# Designing a minibinder for a Persicobacter recombinase

A tryptophan, set beside a methionine in a loop between helices, is the most distinctive residue of this site on a recombinase from Persicobacter.

Target sequence: MDEYEQWEAEVKKLQEENEGVLKGFQDYLERSGLSEKTIRVHVGNIEFFGNDYLTREDPTSLADGWSMIDEFLGYYFVRKCMWSSPATTRQYITSFKKFYAYYYEVGGISKETLEKVKFELKEGKEDWIDAHGELDELLGWDW

Starting minibinder: SSLEEDKKKLKELADEAADILEEGNIDVKEAVEKADETVAKTKDPAKIVKEFAKQFMEAVGGDQELARKFQRAVERIGLPGLSNLRVKQ

Computed backbone of the complex, before any changes:
């Protein structure tokens, strides 16, 4: 009981911290000249990843959570999220690129971490997109 | 979970879905009727939730923000036996 309550408190604290990080990201995107609709997509994607995905078990910061992008886009998103598709996967990849570039700029991650993120996104993209078609073919029948 | 508990959770989910549709300025009357028909025809909670998700995605025209809100409601309410909410786009 105390352990569960402590976990809930940690999740809430992390999500409150993420609120500040996401506001900074929103301001960054606004300065880049993106439309309000496009900004909502990117902020919403990072919000879901940071607040919903990274807090499912041990709460994990956005700074540390970059290492979970492969599991997120290649497994969780494809199988669990009702809006997942090749198109929304490409949107998430763009959102991750923009977010971690921002986060590096403001000192939230190291340059080494940013380069690892870029590499992960480049190397994983085809497999993550192909996973949607592979799952549809495997299930091959109307639901 | 028990059948009574599952029915209570399904009702809560339907109510949340209606609230989300209203927030998106989408008429809920048809959605409520489709949801009632689904419950009348299908007794498996997992199949009901999948059909709700399909109906919801059709109603919102693929709006991702509203879809995320619906998925959060499904996960918060915690209907057992669900392993895949993916809806073919």
């Amino acid at each position: 009981m105390d352990e569960y309550e402590q976990w809930e408190a940690e999740v809430k604290k992390l999500q409150e911290e993420n609120e500040g990080v996401l506001k900074g990201f929103q301001d960054y995107l606004e300065r880049s000249g993106l439309s309000e609709k496009t900004i909502r997509v990117h902020v919403g994607n990072i919000e879901f990843f940071g607040n919903d995905y990274l807090t499912r078990e041990d709460p994990t910061s956005l700074a540390d959570g970059w290492s979970m992008i492969d599991e997120f886009l290649g497994y969780y998103f494809v199988r669990k999220c009702m809006w997942s598709s090749p198109a929304t996967t490409r949107q998430y990849i763009t959102s991750f690129k923009k977010f971690y570039a921002y986060y590096y700029e403001v000192g939230g991650i190291s340059k080494e971490t940013l380069e690892k993120v870029k590499f992960e996104l480049k190397e994983g993209k085809e497999d993550w997109i192909d996973a949607h078609g592979e799952l549809d073919e495997l299930l091959g029948w109307d639901w | 979970s028990s059948l009574e508990e599952d029915k209570k959770k399904l009702k809560e989910l339907a109510d949340e879905a209606a609230d989300i549709l209203e927030e998106g300025n989408i008429d809920v009357k048809e959605a409520v009727e489709k949801a009632d028909e689904t419950v009348a025809k299908t007794k498996d909670p997992a199949k009901i939730v999948k059909e709700f998700a399909k109906q919801f995605m059709e109603a919102v025209g693929g709006d991702q923000e509203l879809a995320r809100k619906f998925q959060r409601a499904v996960e918060r309410i915690g209907l057992p036996g669900l392993s895949n909410l993916r809806v073919k786009q």

All structures and outcomes here are computed rather than measured, with each effect judged by comparing predicted interfaces. Every round makes substitutions in the working design, the best binder so far.

## Round 1

The starting design has no reliable pose, so the contacts of its loop residues S83 and N84 are unknown. Is binding worse or better with S83E+N84F?

Prediction: Better, and both substitutions are kept. The E83 backbone hydrogen-bonds to target K80, while F84 rests against target R79, L135 and L139. The ring plausibly anchors the loop on this largely nonpolar patch, though this round cannot separate the two changes.

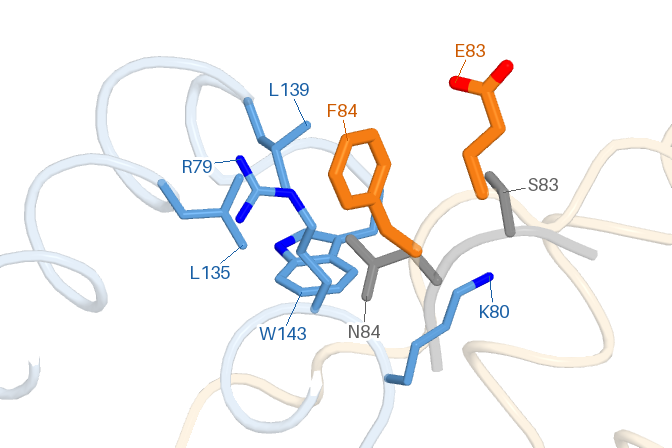
S83E+N84F near target R79, K80, L135 and L139, with old side chains gray, new ones orange and target residues blue. Throughout, dashed lines are the polar contacts of just the one model drawn; only those that persist from model to model count as bonds in the text.

## Round 2

Binder R72, in helix 4, forms a salt bridge with target D52, and the terminal Q89 grazes target M82, S84 and S85. How does R72Q+Q89S change binding?

Prediction: It erodes binding severely, and the pair is dropped. No dependable pose remains. Neutral glutamine cannot form the salt bridge, which is the likelier cause, although Q89S may contribute.

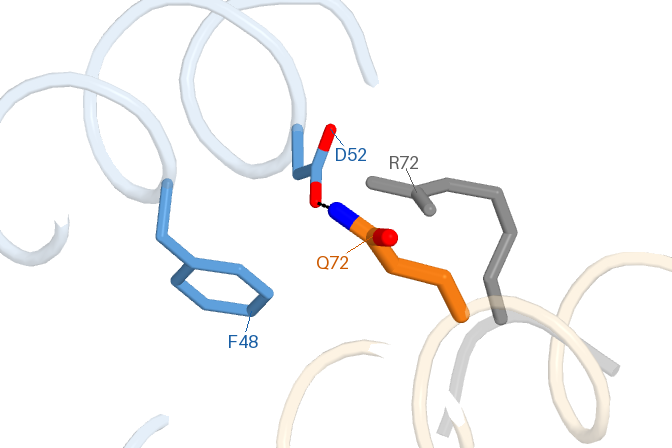
R72Q beside target F48 and D52.

## Round 3

Binder K43 lies in a loop and has no lasting contact with the target. What would you expect K43P to do to binding?

Prediction: Probably strengthen it, so P43 joins the working design. Proline makes no lasting contact either. It may stiffen the loop, but the contacts do not explain the gain.

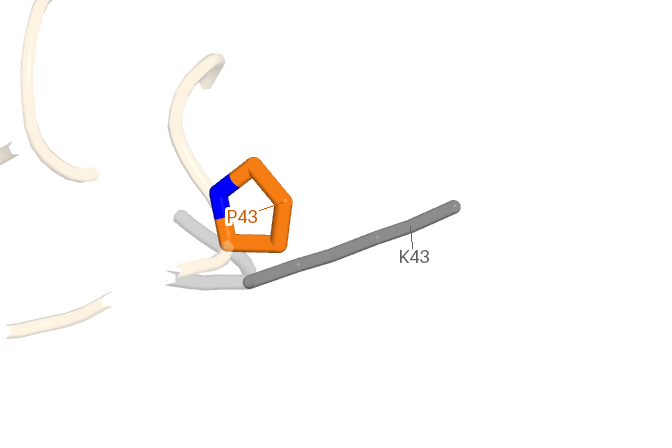
K43P, with the old binder laid onto the new pose and no target residue close enough to draw.

## Round 4

Binder R68, in helix 4, lies against target G44, F48 and W83, while K88 in the tail meets target W141 and W143. Does R68E+K88R weaken the interaction?

Prediction: Yes, greatly, and neither is kept. E68 loses target G44, and R88 trades target W143 for D142. Binder Q64 switches its hydrogen bond from target Q91 to N45, and binder Q71 loses target M82. A shorter, negative side chain may suit the aromatic patch less well than arginine.

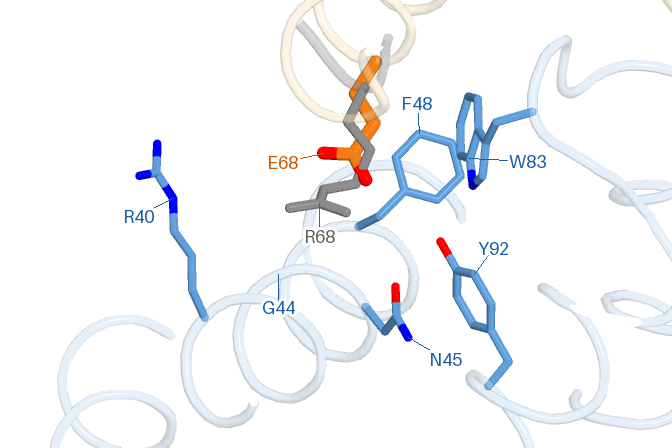
R68E among target G44, N45, F48 and W83.

## Round 5

Binder F70, in helix 4, presses against target M82. Is the F70I variant going to bind worse?

Prediction: Yes, far worse, so F70 stays. The variant cannot be placed reliably on the target. Aromatic rings pair well with methionine, and branched isoleucine may spoil either that fit or the binder's own packing.

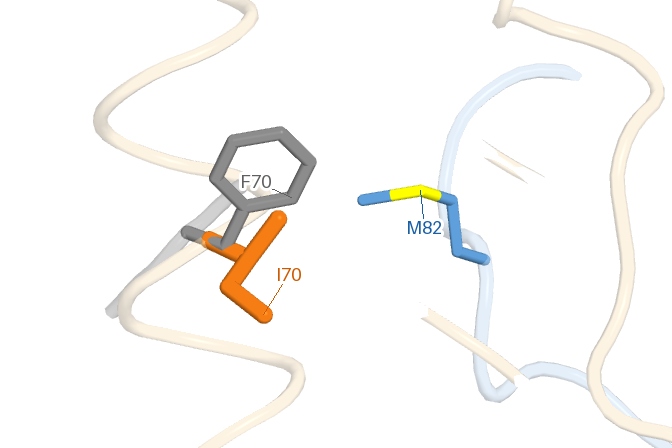
F70I beside target M82.

## Round 6

In binder helix 4, R68 covers target G44, F48 and W83, and E75 hydrogen-bonds to target Y76. Is binding worse or better with R68N+E75W?

Prediction: Worse, and the working design stands. N68 loses target G44, and binder Q64 again moves from target Q91 to N45. W75 leans on target K80 but lacks the Y76 bond. Either the shorter reach at 68 or the missing bond could be responsible.

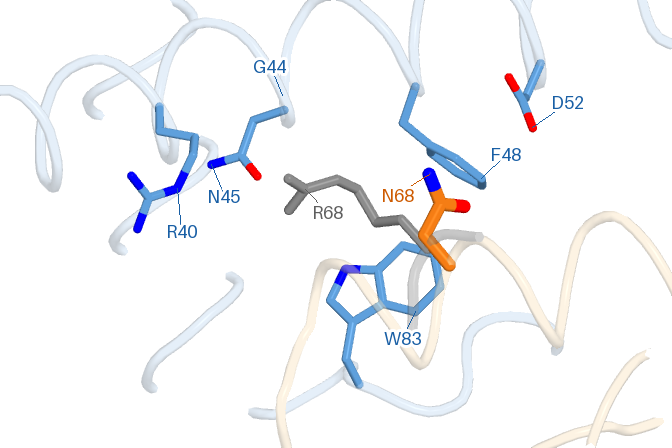
R68N among target G44, N45, F48 and W83.

## Round 7

Binder S2 has no stable target contact, while F84 sits on target R79, L135 and L139. How does S2L+F84N change binding?

Prediction: It erodes binding, and both are discarded. L2 gains no contact. N84 hydrogen-bonds to target R79 and touches L139 but loses L135, suggesting that a small amide is a poor replacement for the ring's nonpolar surface.

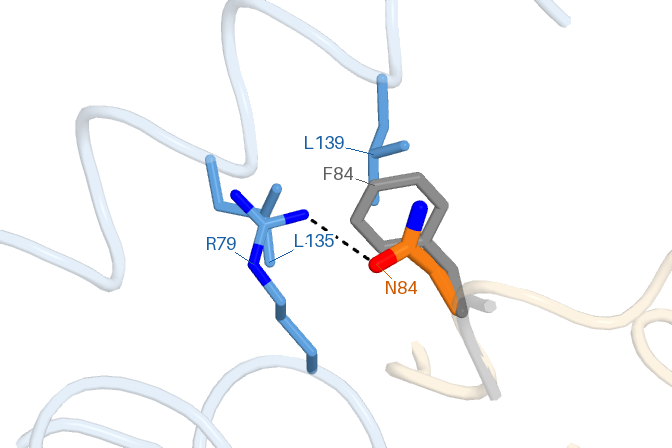
F84N beside target R79, L135 and L139.

## Round 8

In the binder's tail loop, the L82 backbone hydrogen-bonds to target K80, and F84 covers target R79, L135 and L139. What would you expect from L82W+F84Q?

Prediction: Probably weaker binding, so neither is kept. W82 touches target K80 without the hydrogen bond, Q84 finds no steady partner, and binder E83 and L85 also lose K80. Removing the phenylalanine, adding bulk at 82, or both may unseat the loop.

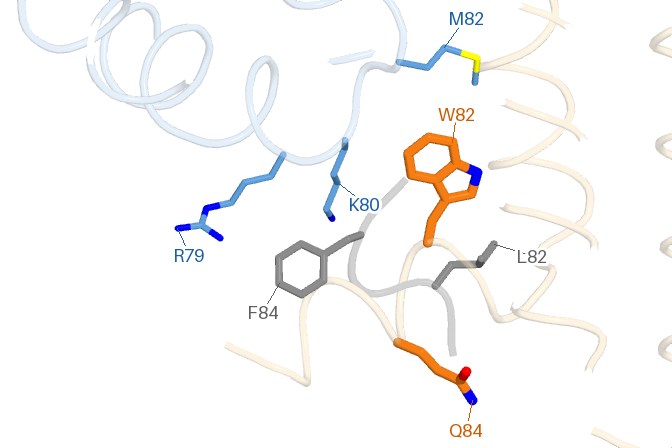
L82W+F84Q near target R79, K80 and M82, with the old binder laid onto the new pose.

## Round 9

Binder V60, in helix 3, has no lasting target contact. Q71, in helix 4, touches target F48, M82 and W83 and hydrogen-bonds to the K80 and M82 backbone. Does V60T+Q71H weaken the interaction?

Prediction: No, it tightens, and both are carried forward. H71 gives up target M82 but nestles among F48, Y76, K80 and W83, keeping the K80 bond and adding one to Y76. Binder R86 rearranges its hydrogen bonds, and T60 gains no contact. A polar ring seems well suited to this aromatic pocket, although Q71H is not tested alone.

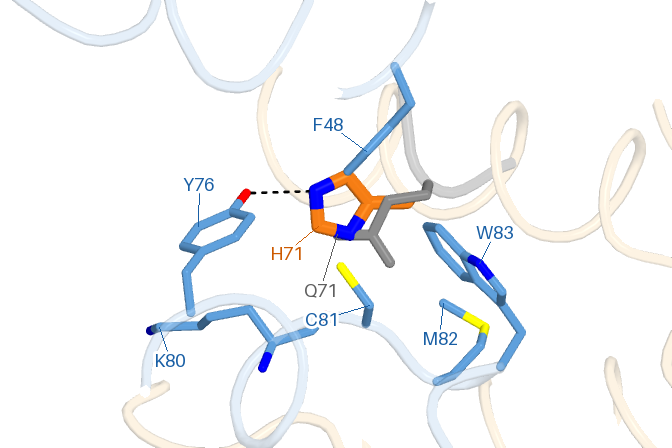
Q71H among target F48, Y76, K80, M82 and W83.

## Round 10

Binder Q64, in helix 4, touches target W83 and hydrogen-bonds to Q91. Binder L85, in the tail, pairs backbones with target R79 and touches K80 and M82. Is Q64L+L85Y going to bind worse?

Prediction: Yes, worse, and the pair is dropped. L64 retains target W83 but cannot bond to Q91. Y85 keeps the backbone pairing and target K80 but loses M82. Either loss might account for the decline.

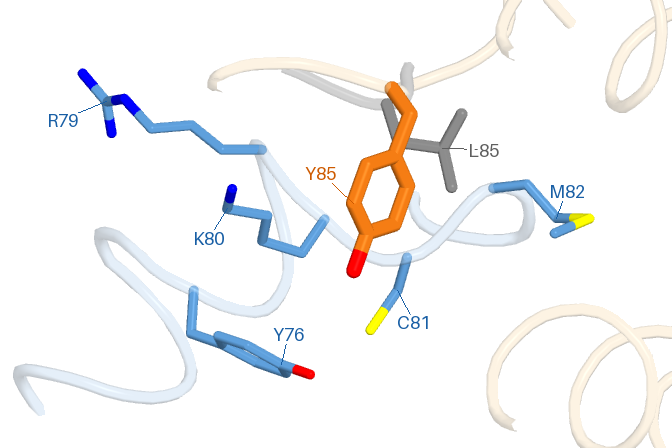
L85Y near target R79, K80 and M82.

## Round 11

Binder R68 lies along target G44, F48 and W83, and binder L85 along target R79, K80 and M82. Is binding worse or better with R68T+L85K?

Prediction: Worse, so neither is kept. The binder shifts, T68 retains only target F48, and K85 merely brushes target R56. Binder F84 also leaves target R79 and L135. Threonine may be too short, and lysine too polar for the leucine's place.

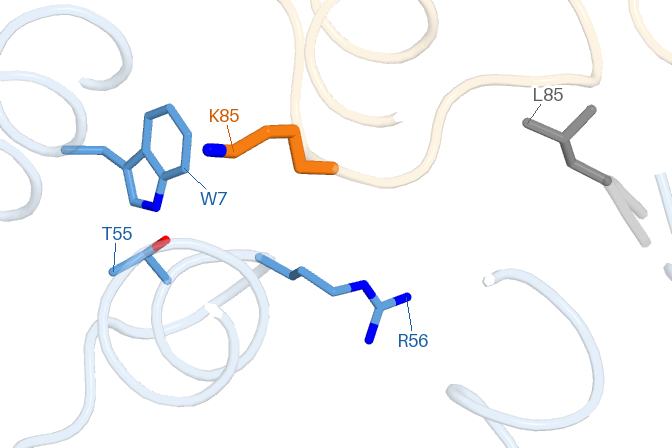
L85K near target W7, T55 and R56, with the old binder laid onto the new pose.

## Round 12

Binder H71 hydrogen-bonds to target Y76 and the K80 backbone, while binder L85 adjoins target R79, K80 and M82. How does H71L+L85A change binding?

Prediction: It erodes binding sharply, and the working design stands. L71 touches target F48, C81 and W83 without hydrogen bonds, and A85 only skims target R79 and M82. Binder L82 and E83 lose their bonds to target K80. Lost polarity at 71 and lost bulk at 85 may both matter.

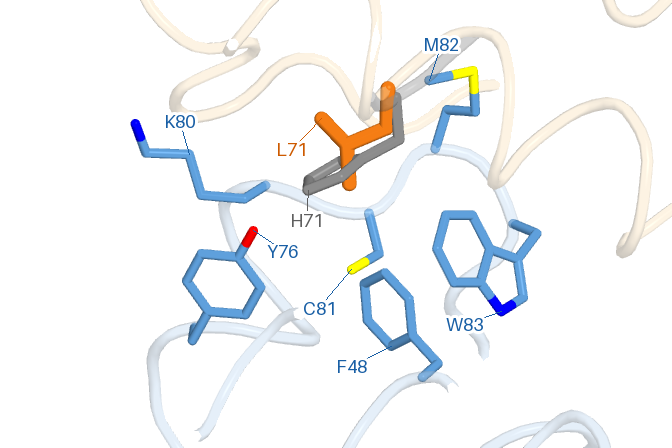
H71L among target F48, Y76, K80, C81 and W83.

## Round 13

Binder A17, in helix 1, and K50, in helix 3, make no persistent target contact. What would you expect A17G+K50Q to do to binding?

Prediction: Probably strengthen it, and both are kept. Neither new residue engages the target steadily. Binder Q89 now rests on target S85, but the contacts offer little further explanation.

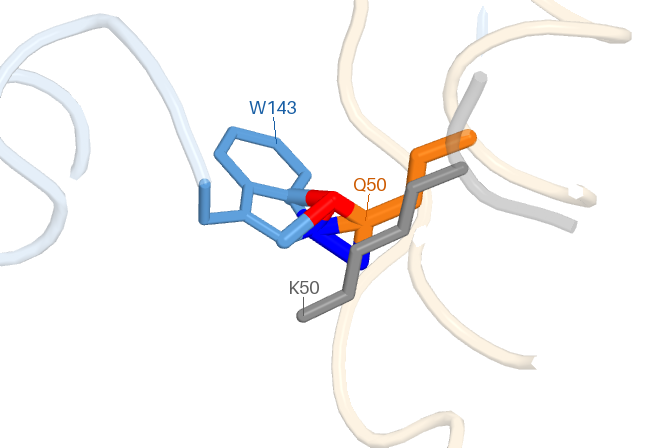
K50Q near target W143.

## Round 14

Binder L3, in helix 1, has no regular partner on the target. Does L3S weaken the interaction?

Prediction: No, it is essentially unaffected, and L3 stays. Serine has no partner either, as seems natural this far from the interface.

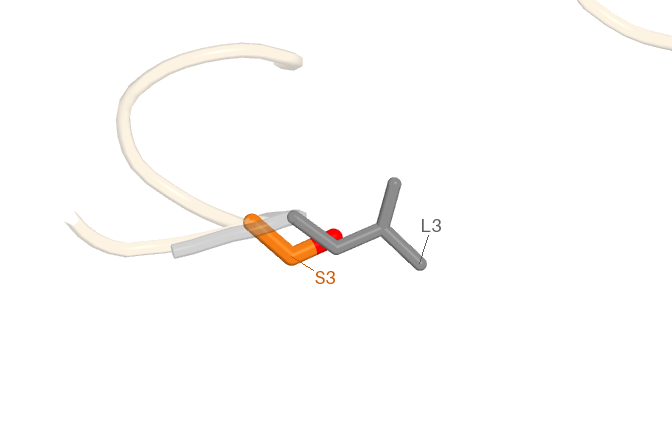
L3S, with no target residue close enough to draw.

## Round 15

Binder G24, in helix 1, and A40, in helix 2, lack stable target contacts. Is G24A+A40K going to bind worse?

Prediction: No, about equally, and the pair is not adopted. Neither gains a contact, so the added methyl group and charge probably matter little to the interface.

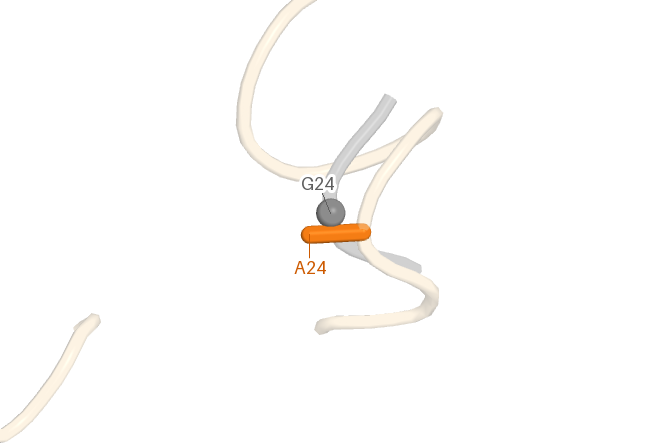
G24A, with no target residue near enough to show.

## Round 16

Neither L3 nor G24, in binder helix 1, touches the target consistently. Is binding worse or better with L3S+G24A?

Prediction: Neither, and the working design is retained. Both positions remain off the interface, which likely explains their tolerance.

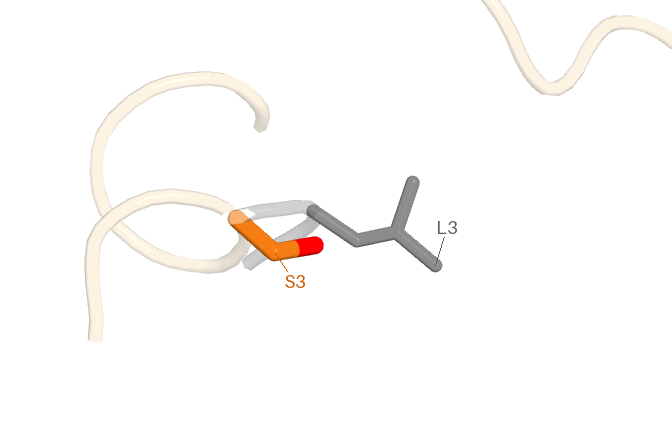
L3S, with no target residue within drawing range.

## Round 17

Binder L82 hydrogen-bonds through its backbone to target K80. How does L82Q change binding?

Prediction: It leaves binding about as it is, and L82 stays. Q82 preserves the bond, and binder E75 gains one to target Y76. The backbone appears to matter more here than the leucine side chain.

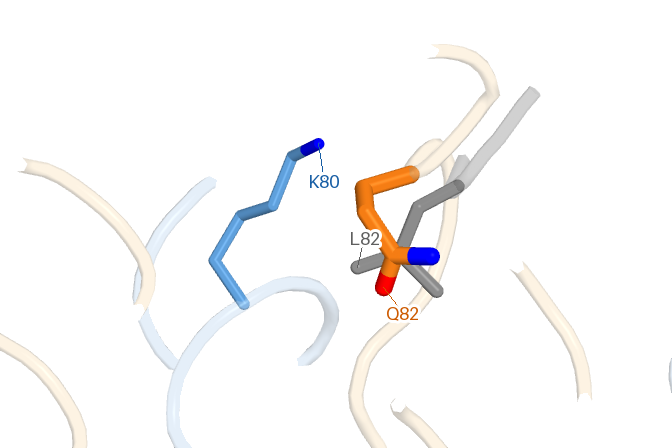
L82Q beside target K80.

## What this target wants

The best design carries A17G+K43P+K50Q+V60T+Q71H+S83E+N84F. It has a confidently modelled interface and is predicted to bind far better than the start.

Final sequence: SSLEEDKKKLKELADEGADILEEGNIDVKEAVEKADETVAKTPDPAKIVQEFAKQFMEATGGDQELARKFHRAVERIGLPGLEFLRVKQ

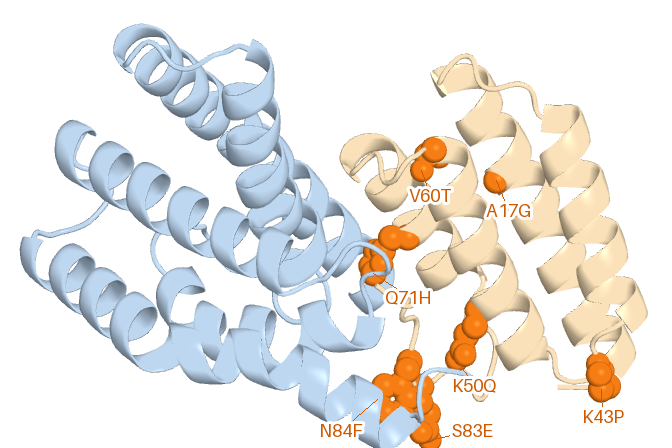
The final complex, with the target pale blue, the binder pale orange and side chains that differ from the start as orange spheres.

The predictions favor a binder whose helices 3 and 4 surround target M82 and W83 with nonpolar side chains: A53, M57, A67 and an aromatic F70. Along helix 4 they also favor a hydrogen-bonding Q64 for target Q91, a long R68 across target G44, F48 and W83, a polar ring at 71 for target Y76 and K80, and a positive R72 opposite target D52. Of these, only F70 is tested alone.

In the tail, they favor backbone hydrogen bonds from binder positions 82, 83 and 85 to target R79 and K80, a hydrophobic ring at 84 for target L135 and L139, and leucine at 85. Binder R86 adds a modelled salt bridge to target D136. Away from the interface, proline is preferred to lysine at binder position 43.

The predictions argue against isoleucine at binder position 70. With the caution due to paired substitutions, they also disfavor shortening R68, neutralizing R72, removing hydrogen-bonding groups at 64 or 71, making 84 polar, and putting a tiny, charged or bulkier side chain at 85.